# Design review: a nanobody against a Cytophagales thioredoxin

The starting design was a 119-residue nanobody (VHH) that sat against a strand and neighbouring helices of its target, a thioredoxin from Cytophagales. All structures here were modelled, and the binding outcomes were predicted from them rather than measured.

Target sequence: MPSEKNEGTSEVPAGMSQDEFQKLIASTQPVLIDFFAPWCAPCKQMAPTLEKLTKEYAGKATIKTINYDDNKALARSLQVDEIPVFLLYKNGMLLWRGMGLMPEKEFREVIDGAL

Starting design: QVQLVESGGGLVQAGGSLRLSCGASGTTLPISDGGWYRQASGKQRELVASISLGGRTKYADSVKGRFTISRDNAKNTVYLQMNSLKPEDTAVYYCKADMFEGVTEDSYWGQGTQVTVSS

Predicted structure:
């Protein structure tokens, strides 16, 4: 039986599609991906640092926070099996991976190394 | 296929200087962490210096103050400036570079370049 096309009512699951992710990391500027969840105490501890860096690097690099619970398929494809995890991309290629509590200085160093 | 290409080795008098270079060929993958190792005849390979993507460095105690590791990310190249060379620095020097293919990190090694320091 033919089915009618359901235009205008498609619900995108809470989360970033693979296509959206690929477009994000294809940037010619650095993109720092932050996998977090509200239940993650170390993630909450890092949040002020990431907010500060987001403002400071505006126009030069993107910091994108991704909710782990809403993006499990994406996380699995990136071999993210615990949080927080940080991935630094440029031109679609991974440059650096960090895990756990990270000092602000290290984020600055890796982002600056990719500018 | 990825190949690391070392250059700059050779024979030098004690107290002299050499600059080693390591570049990647056969790939567009950027170097994540880089490093230089050396192996003297009859000895185990040892770390000489390492440099992270962001420029954080580590050195073996025996070379601190004399050697400087650096990188040029635009050229995808890692360098080792060796000053105040001693006969004890004589070894084959190997470049190591870490790279991500997708999300998998692999390490690559060069074939090595001989450094000989005469007294």

Residues are numbered sequentially along each chain, not by an antibody scheme.

The target strand from M93 to R97 formed the centre of the site. In the binder's CDR1, L29 rested on target M93, P30 covered target M93 and L95, and S32 hydrogen-bonded to the backbone of target L95. CDR2's L53 met target L95 and W96, while CDR3's F100 lay along target L94, L95, W96 and R97.

Around this centre, binder V103 leaned on target L78 and Q79, binder R56 formed salt bridges with target E106 and E109, and framework N73 hydrogen-bonded to the backbone of target G113. Each mutant was made from the best binder so far, called the incumbent.

## T28→N + G55→R + S107→T

With T28→N + G55→R + S107→T made, the binder was predicted to bind better. CDR1 position 28 grazed target M93 before and after, and CDR3 position 107 stayed clear of the target. In CDR2, the new R55 just reached target D112 and G113, while binder R56 gained packing against target E109.

Extra positive charge beside acidic residues may have helped, but no edit was tested alone. All three were carried forward.

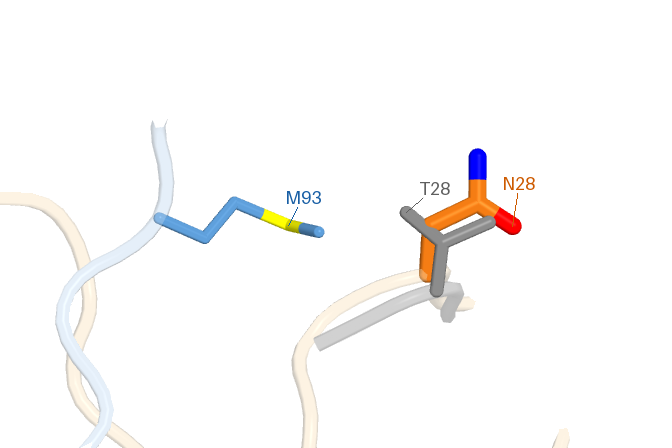
T28→N beside target M93, with the old side chain gray, the new one orange and the target's residues blue. Dashes in these pictures mark polar contacts in a single prediction; the description keeps to bonds found in a majority of the models.

## N28→R + F100→I + G102→E

Under N28→R + F100→I + G102→E, predicted binding was far worse, and the mutant could not be placed reliably. In the incumbent, F100 had spanned target L94 to R97, whereas N28 and G102 only brushed target M93 and L94, respectively. Losing the broad aromatic ring seemed the likeliest cause, although either new charge could have contributed.

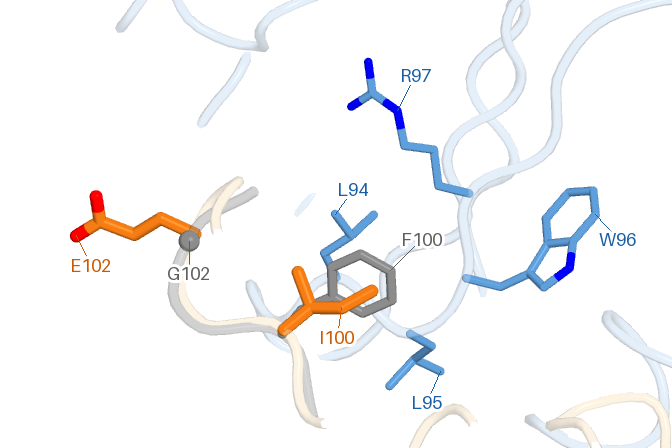
F100→I and G102→E with target L94, L95, W96 and R97.

## D98→E

D98→E was flagged as probably indistinguishable from the incumbent in predicted binding. Neither acid at this CDR3 position made lasting contact with the target, so lengthening the side chain while keeping its charge presumably changed little. D98 was retained.

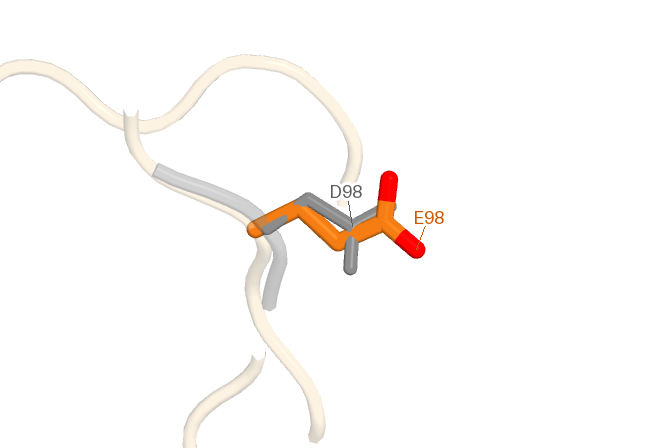
D98→E, with no target residue near enough to draw.

## L53→Y + R56→Y

Once L53→Y + R56→Y was introduced, the binder was expected to bind far more loosely, and no dependable complex emerged. These CDR2 residues had done different jobs: L53 sat on target L95, and R56 both lay against target E109 and paired with its charge. Tyrosine cannot form that salt bridge and may have fitted poorly at 53, but the effects were not separated.

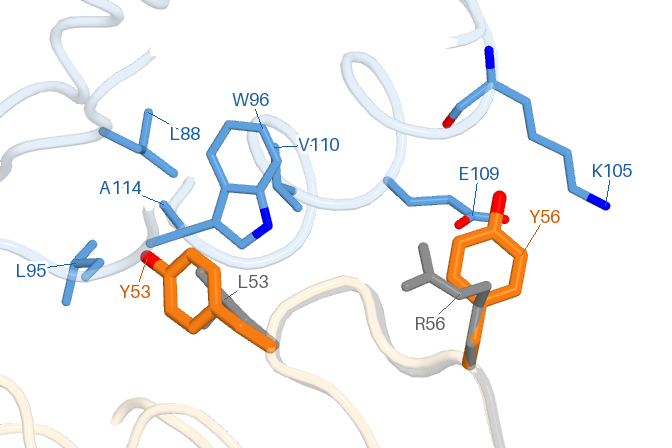
L53→Y + R56→Y laid onto the earlier design's pose, near target L95, W96, E109 and V110.

## V103→L

Against the target, the V103→L form was predicted to perform worse than the incumbent. Leucine kept this CDR3 position's contacts with target L78 and Q79. Elsewhere, however, binder F100 lost its packing on target W96 and R97, as did binder R56 on target E109. The longer side chain may have nudged the binder out of position, showing how a conservative edit can cost contacts at a distance.

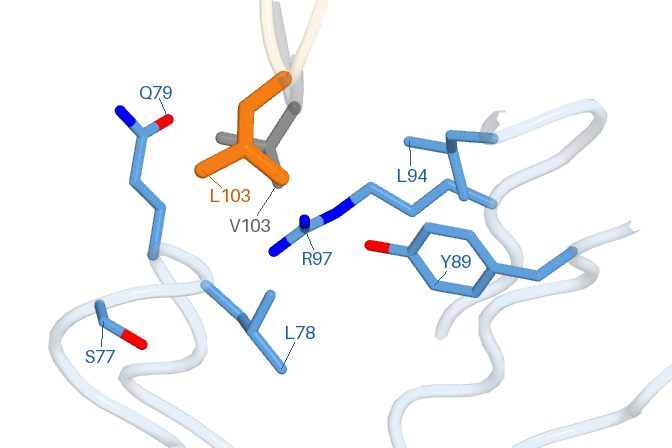
V103→L among target S77, L78, Q79, Y89, L94 and R97.

## N28→L + R56→N

N28→L + R56→N amounted to a downgrade in predicted binding. Position 28 still only skimmed target M93. At 56, a hydrogen bond to target E109 replaced the salt bridge and packing. Trading a long cation for a short neutral amide was the more plausible cost, though it was not isolated.

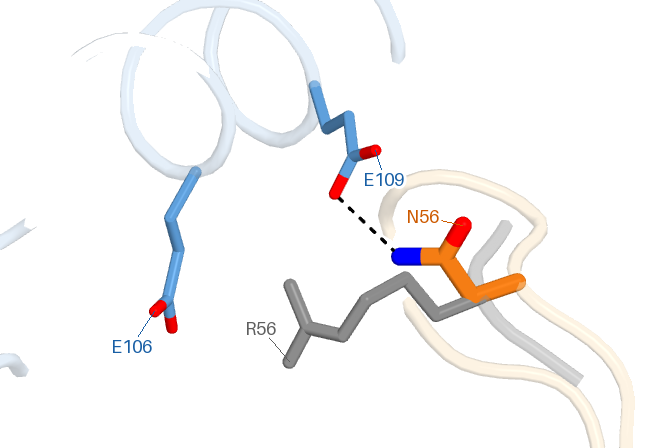
R56→N beside target E106 and E109.

## E105→L

With E105→L made, the binder was computed to bind better. This CDR3 position had no steady partner on the target as either glutamate or leucine, so contacts did not explain the gain. Reduced repulsion from the target's acidic residues was one possibility. The mutant became the incumbent.

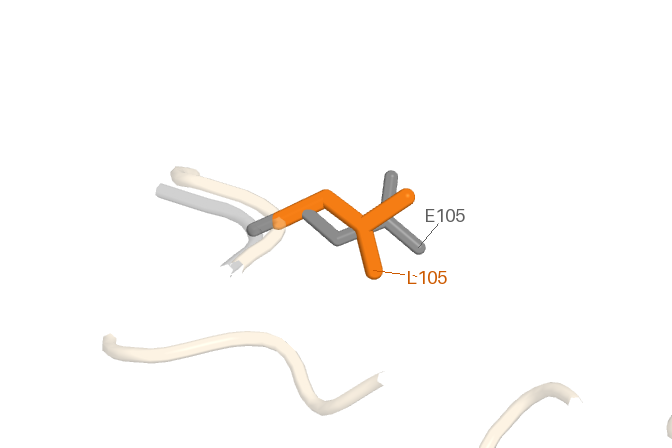
E105→L, with no target residue within drawing range.

## P30→F

Under P30→F, predicted binding was essentially unaffected. Phenylalanine covered target M93 and L95, as proline had. This CDR1 position apparently had room for a larger nonpolar ring but gained nothing from it, and P30 stayed.

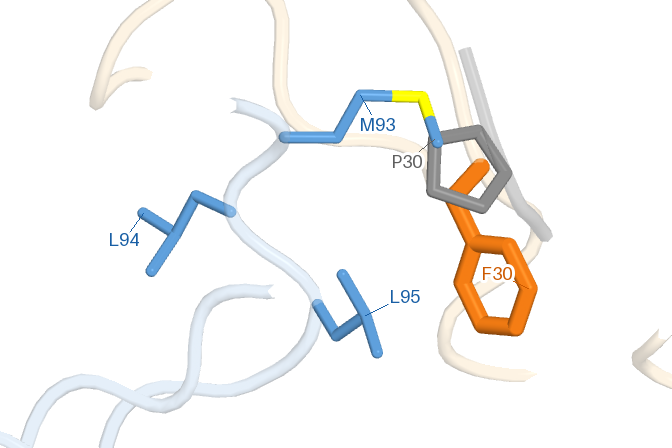
P30→F against target M93, L94 and L95.

## L29→W + L53→V + F100→S

L29→W + L53→V + F100→S was flagged in the predictions as probably far looser than the incumbent, with no trustworthy bound arrangement. Binder L29 had by then been only lightly touching target M93, but L53 and F100 had both pressed on target L95, with F100 extending along the strand. Shrinking both probably stripped away hydrophobic cover; the tryptophan's share was unknown.

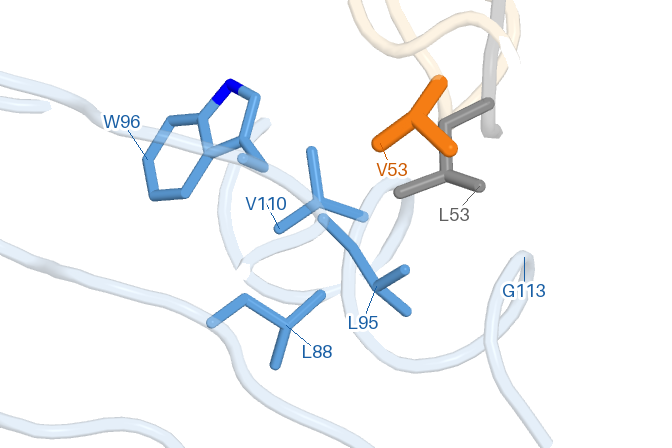
L53→V with target L88, L95, W96, V110 and G113.

## R56→E + F100→I + G102→F

Once it carried R56→E + F100→I + G102→F, the binder was predicted to bind far more loosely, and its placement became uncertain. An acid replaced the arginine that had paired with target E109, inviting repulsion. The ring along the target strand was also gone, and adding one at binder 102, formerly just touching target L94, did not rescue the combination.

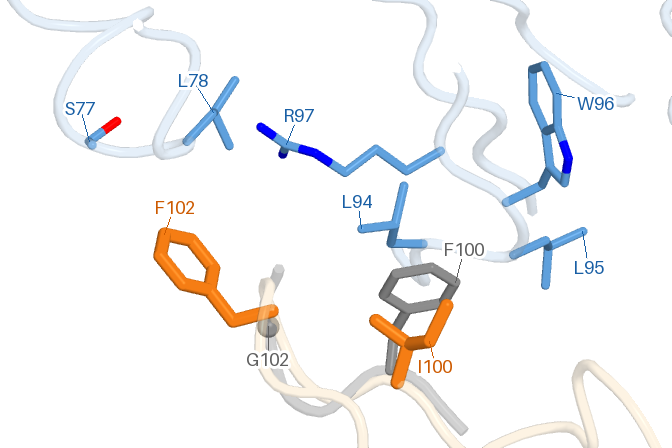
F100→I and G102→F near target S77, L78 and L94 through R97.

## L29→T + P30→L + R56→N

The L29→T + P30→L + R56→N form performed far worse than the incumbent in the modelling. Binder T29 kept a glancing contact with target M93, while L30 held target L95 but lost M93. Binder N56 again offered target E109 a hydrogen bond in place of a salt bridge. Weakening CDR1 and CDR2 together might explain why the drop exceeded that of the earlier mutant containing R56→N.

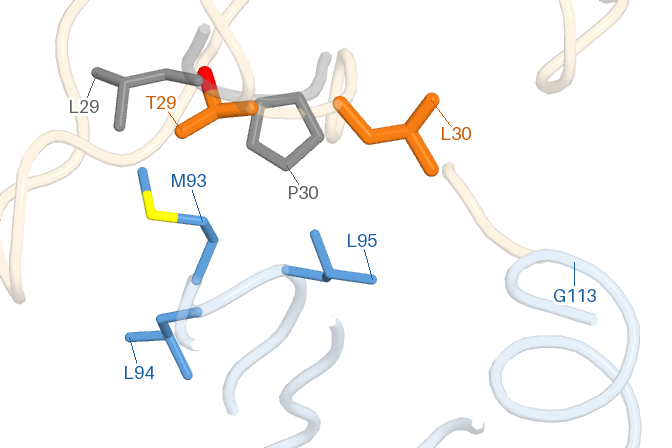
P30→L and L29→T with target M93, L94, L95 and G113.

## N28→D

N28→D was best read as a neutral edit for predicted binding. Aspartate, like asparagine, scarcely reached target M93, consistent with a peripheral position that tolerated an acid. Binder L53 picked up contact with target W96 without evident benefit, and N28 was kept.

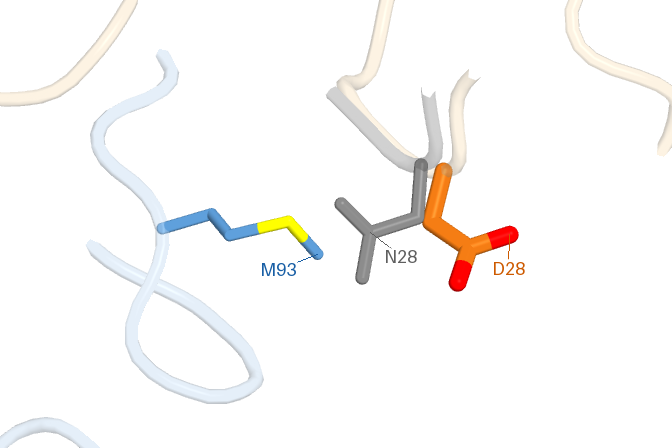
N28→D next to target M93.

## L29→W + L53→W + F100→I

With L29→W + L53→W + F100→I made, the binder was expected to bind far worse, and no reliable model of its contacts resulted. The incumbent's L29 had grazed target M93, while L53 and F100 had covered target L95. Tryptophan may have been too bulky at 53 and isoleucine too small at 100, but the combination left the blame unassigned.

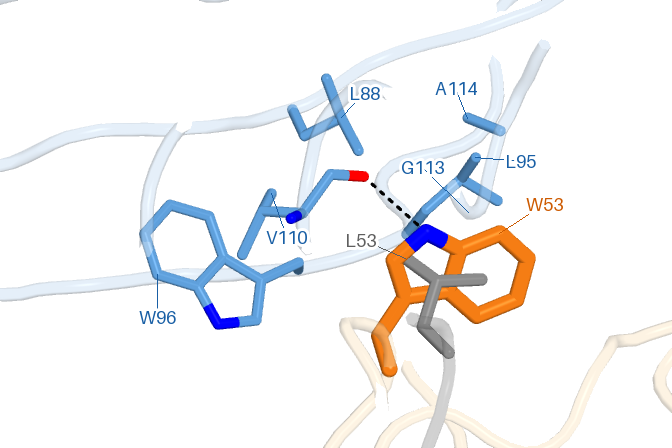
L53→W among target L88, L95, W96, V110, G113 and A114.

## P30→D + L53→R

Under P30→D + L53→R, computed binding was far worse, leaving no convincing docked position. Binder P30 had lain on target M93 and L95, and binder L53 on that same leucine. Burying charges against nonpolar side chains costs them their hydration, which plausibly counted against either edit.

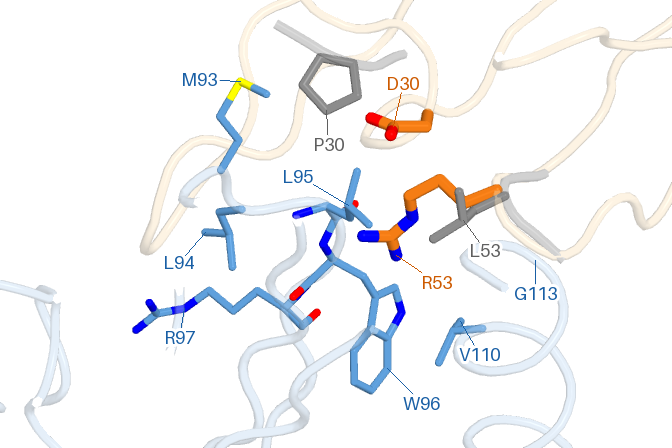
L53→R and P30→D laid onto the earlier design's pose, near target M93 through R97, V110 and G113.

## S52→T + D106→Q

S52→T + D106→Q was flagged as probably tighter than the incumbent in predicted binding. Neither CDR2 position 52 nor CDR3 position 106 engaged the target consistently, before or after, so the contacts offered no explanation. Threonine may have steadied its loop, or removing an acid may have eased repulsion. Both edits were carried forward.

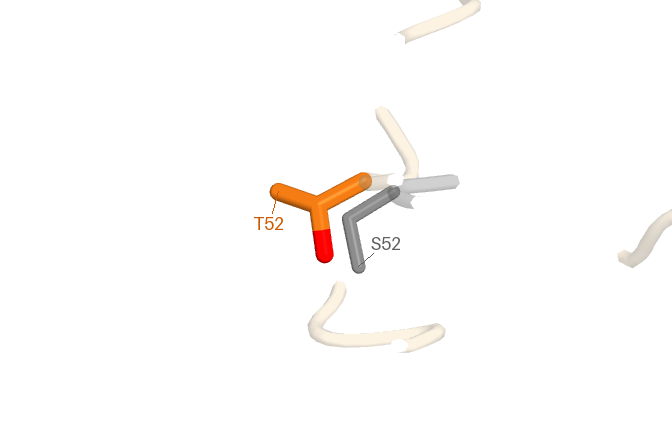
S52→T, with no target residue close enough to appear.

## G54→H

Once G54→H was introduced, the binder was predicted to bind far more loosely and could not be positioned with confidence. This CDR2 glycine had sat just within reach of target E109 and V110. Histidine probably lacked room against that helix, or disfavoured a backbone turn that glycine allowed. The incumbent stood.

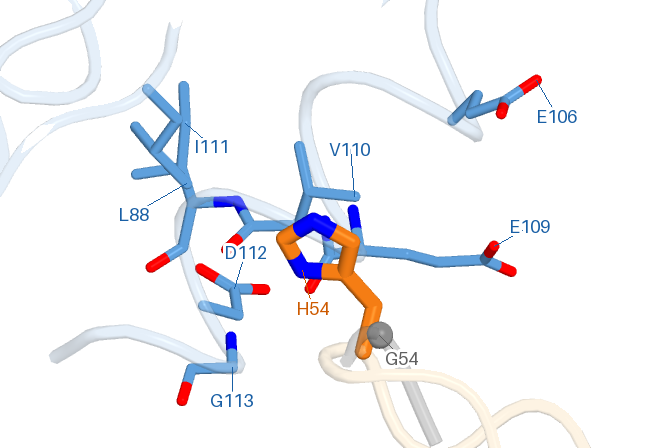
G54→H laid onto the earlier design's pose, near target L88, E106 and E109 through G113.

## The final design

The overall best carried T28→N + S52→T + G55→R + E105→L + D106→Q + S107→T. It was predicted to bind far better than the start, through a confidently modelled interface.

Final design: QVQLVESGGGLVQAGGSLRLSCGASGTNLPISDGGWYRQASGKQRELVASITLGRRTKYADSVKGRFTISRDNAKNTVYLQMNSLKPEDTAVYYCKADMFEGVTLQTYWGQGTQVTVSS

None of the main contact residues had been replaced. Relative to the start, binder V103 additionally reached target L94, while L53 no longer rested on target W96 and R56 bridged only to target E109.

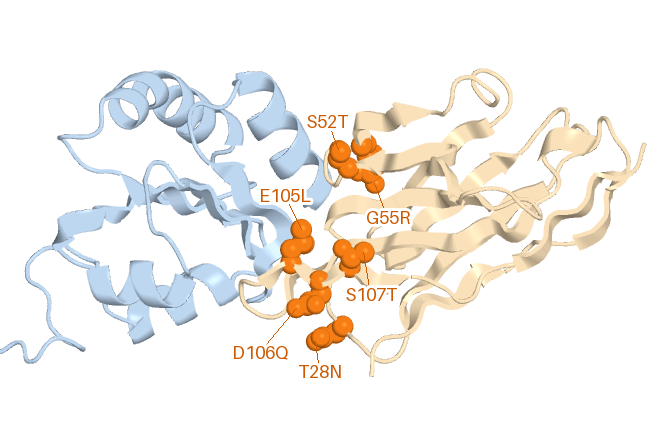
The whole final complex, with the target pale blue, the binder pale orange and side chains that differ from the start as orange spheres.

## What this target wants from a binder

The predictions favoured nonpolar cover over the target's M93 to R97 strand: an aromatic F100, a medium-sized L53, and proline or phenylalanine at binder 30, with L29 alongside. They also favoured binder R56 opposite target E109. Every mutant that replaced L53, R56 or F100 fared worse, although each carried other edits too. Binder S32 and N73 supplied hydrogen bonds to the target backbone but were never varied.

Single edits argued against histidine for the binder's G54 and leucine for its V103. Combined edits cautioned against charges at 30 and 53, and large aromatics at 53.

The predicted gains came from outside the main contacts, and each improved mutant added a base or removed an acid. Charge remained only a tentative explanation, since N28→D was tolerated. Overall, the predictions favoured keeping the hydrophobic centre and its flanking salt bridge intact while adjusting the surrounding loop positions.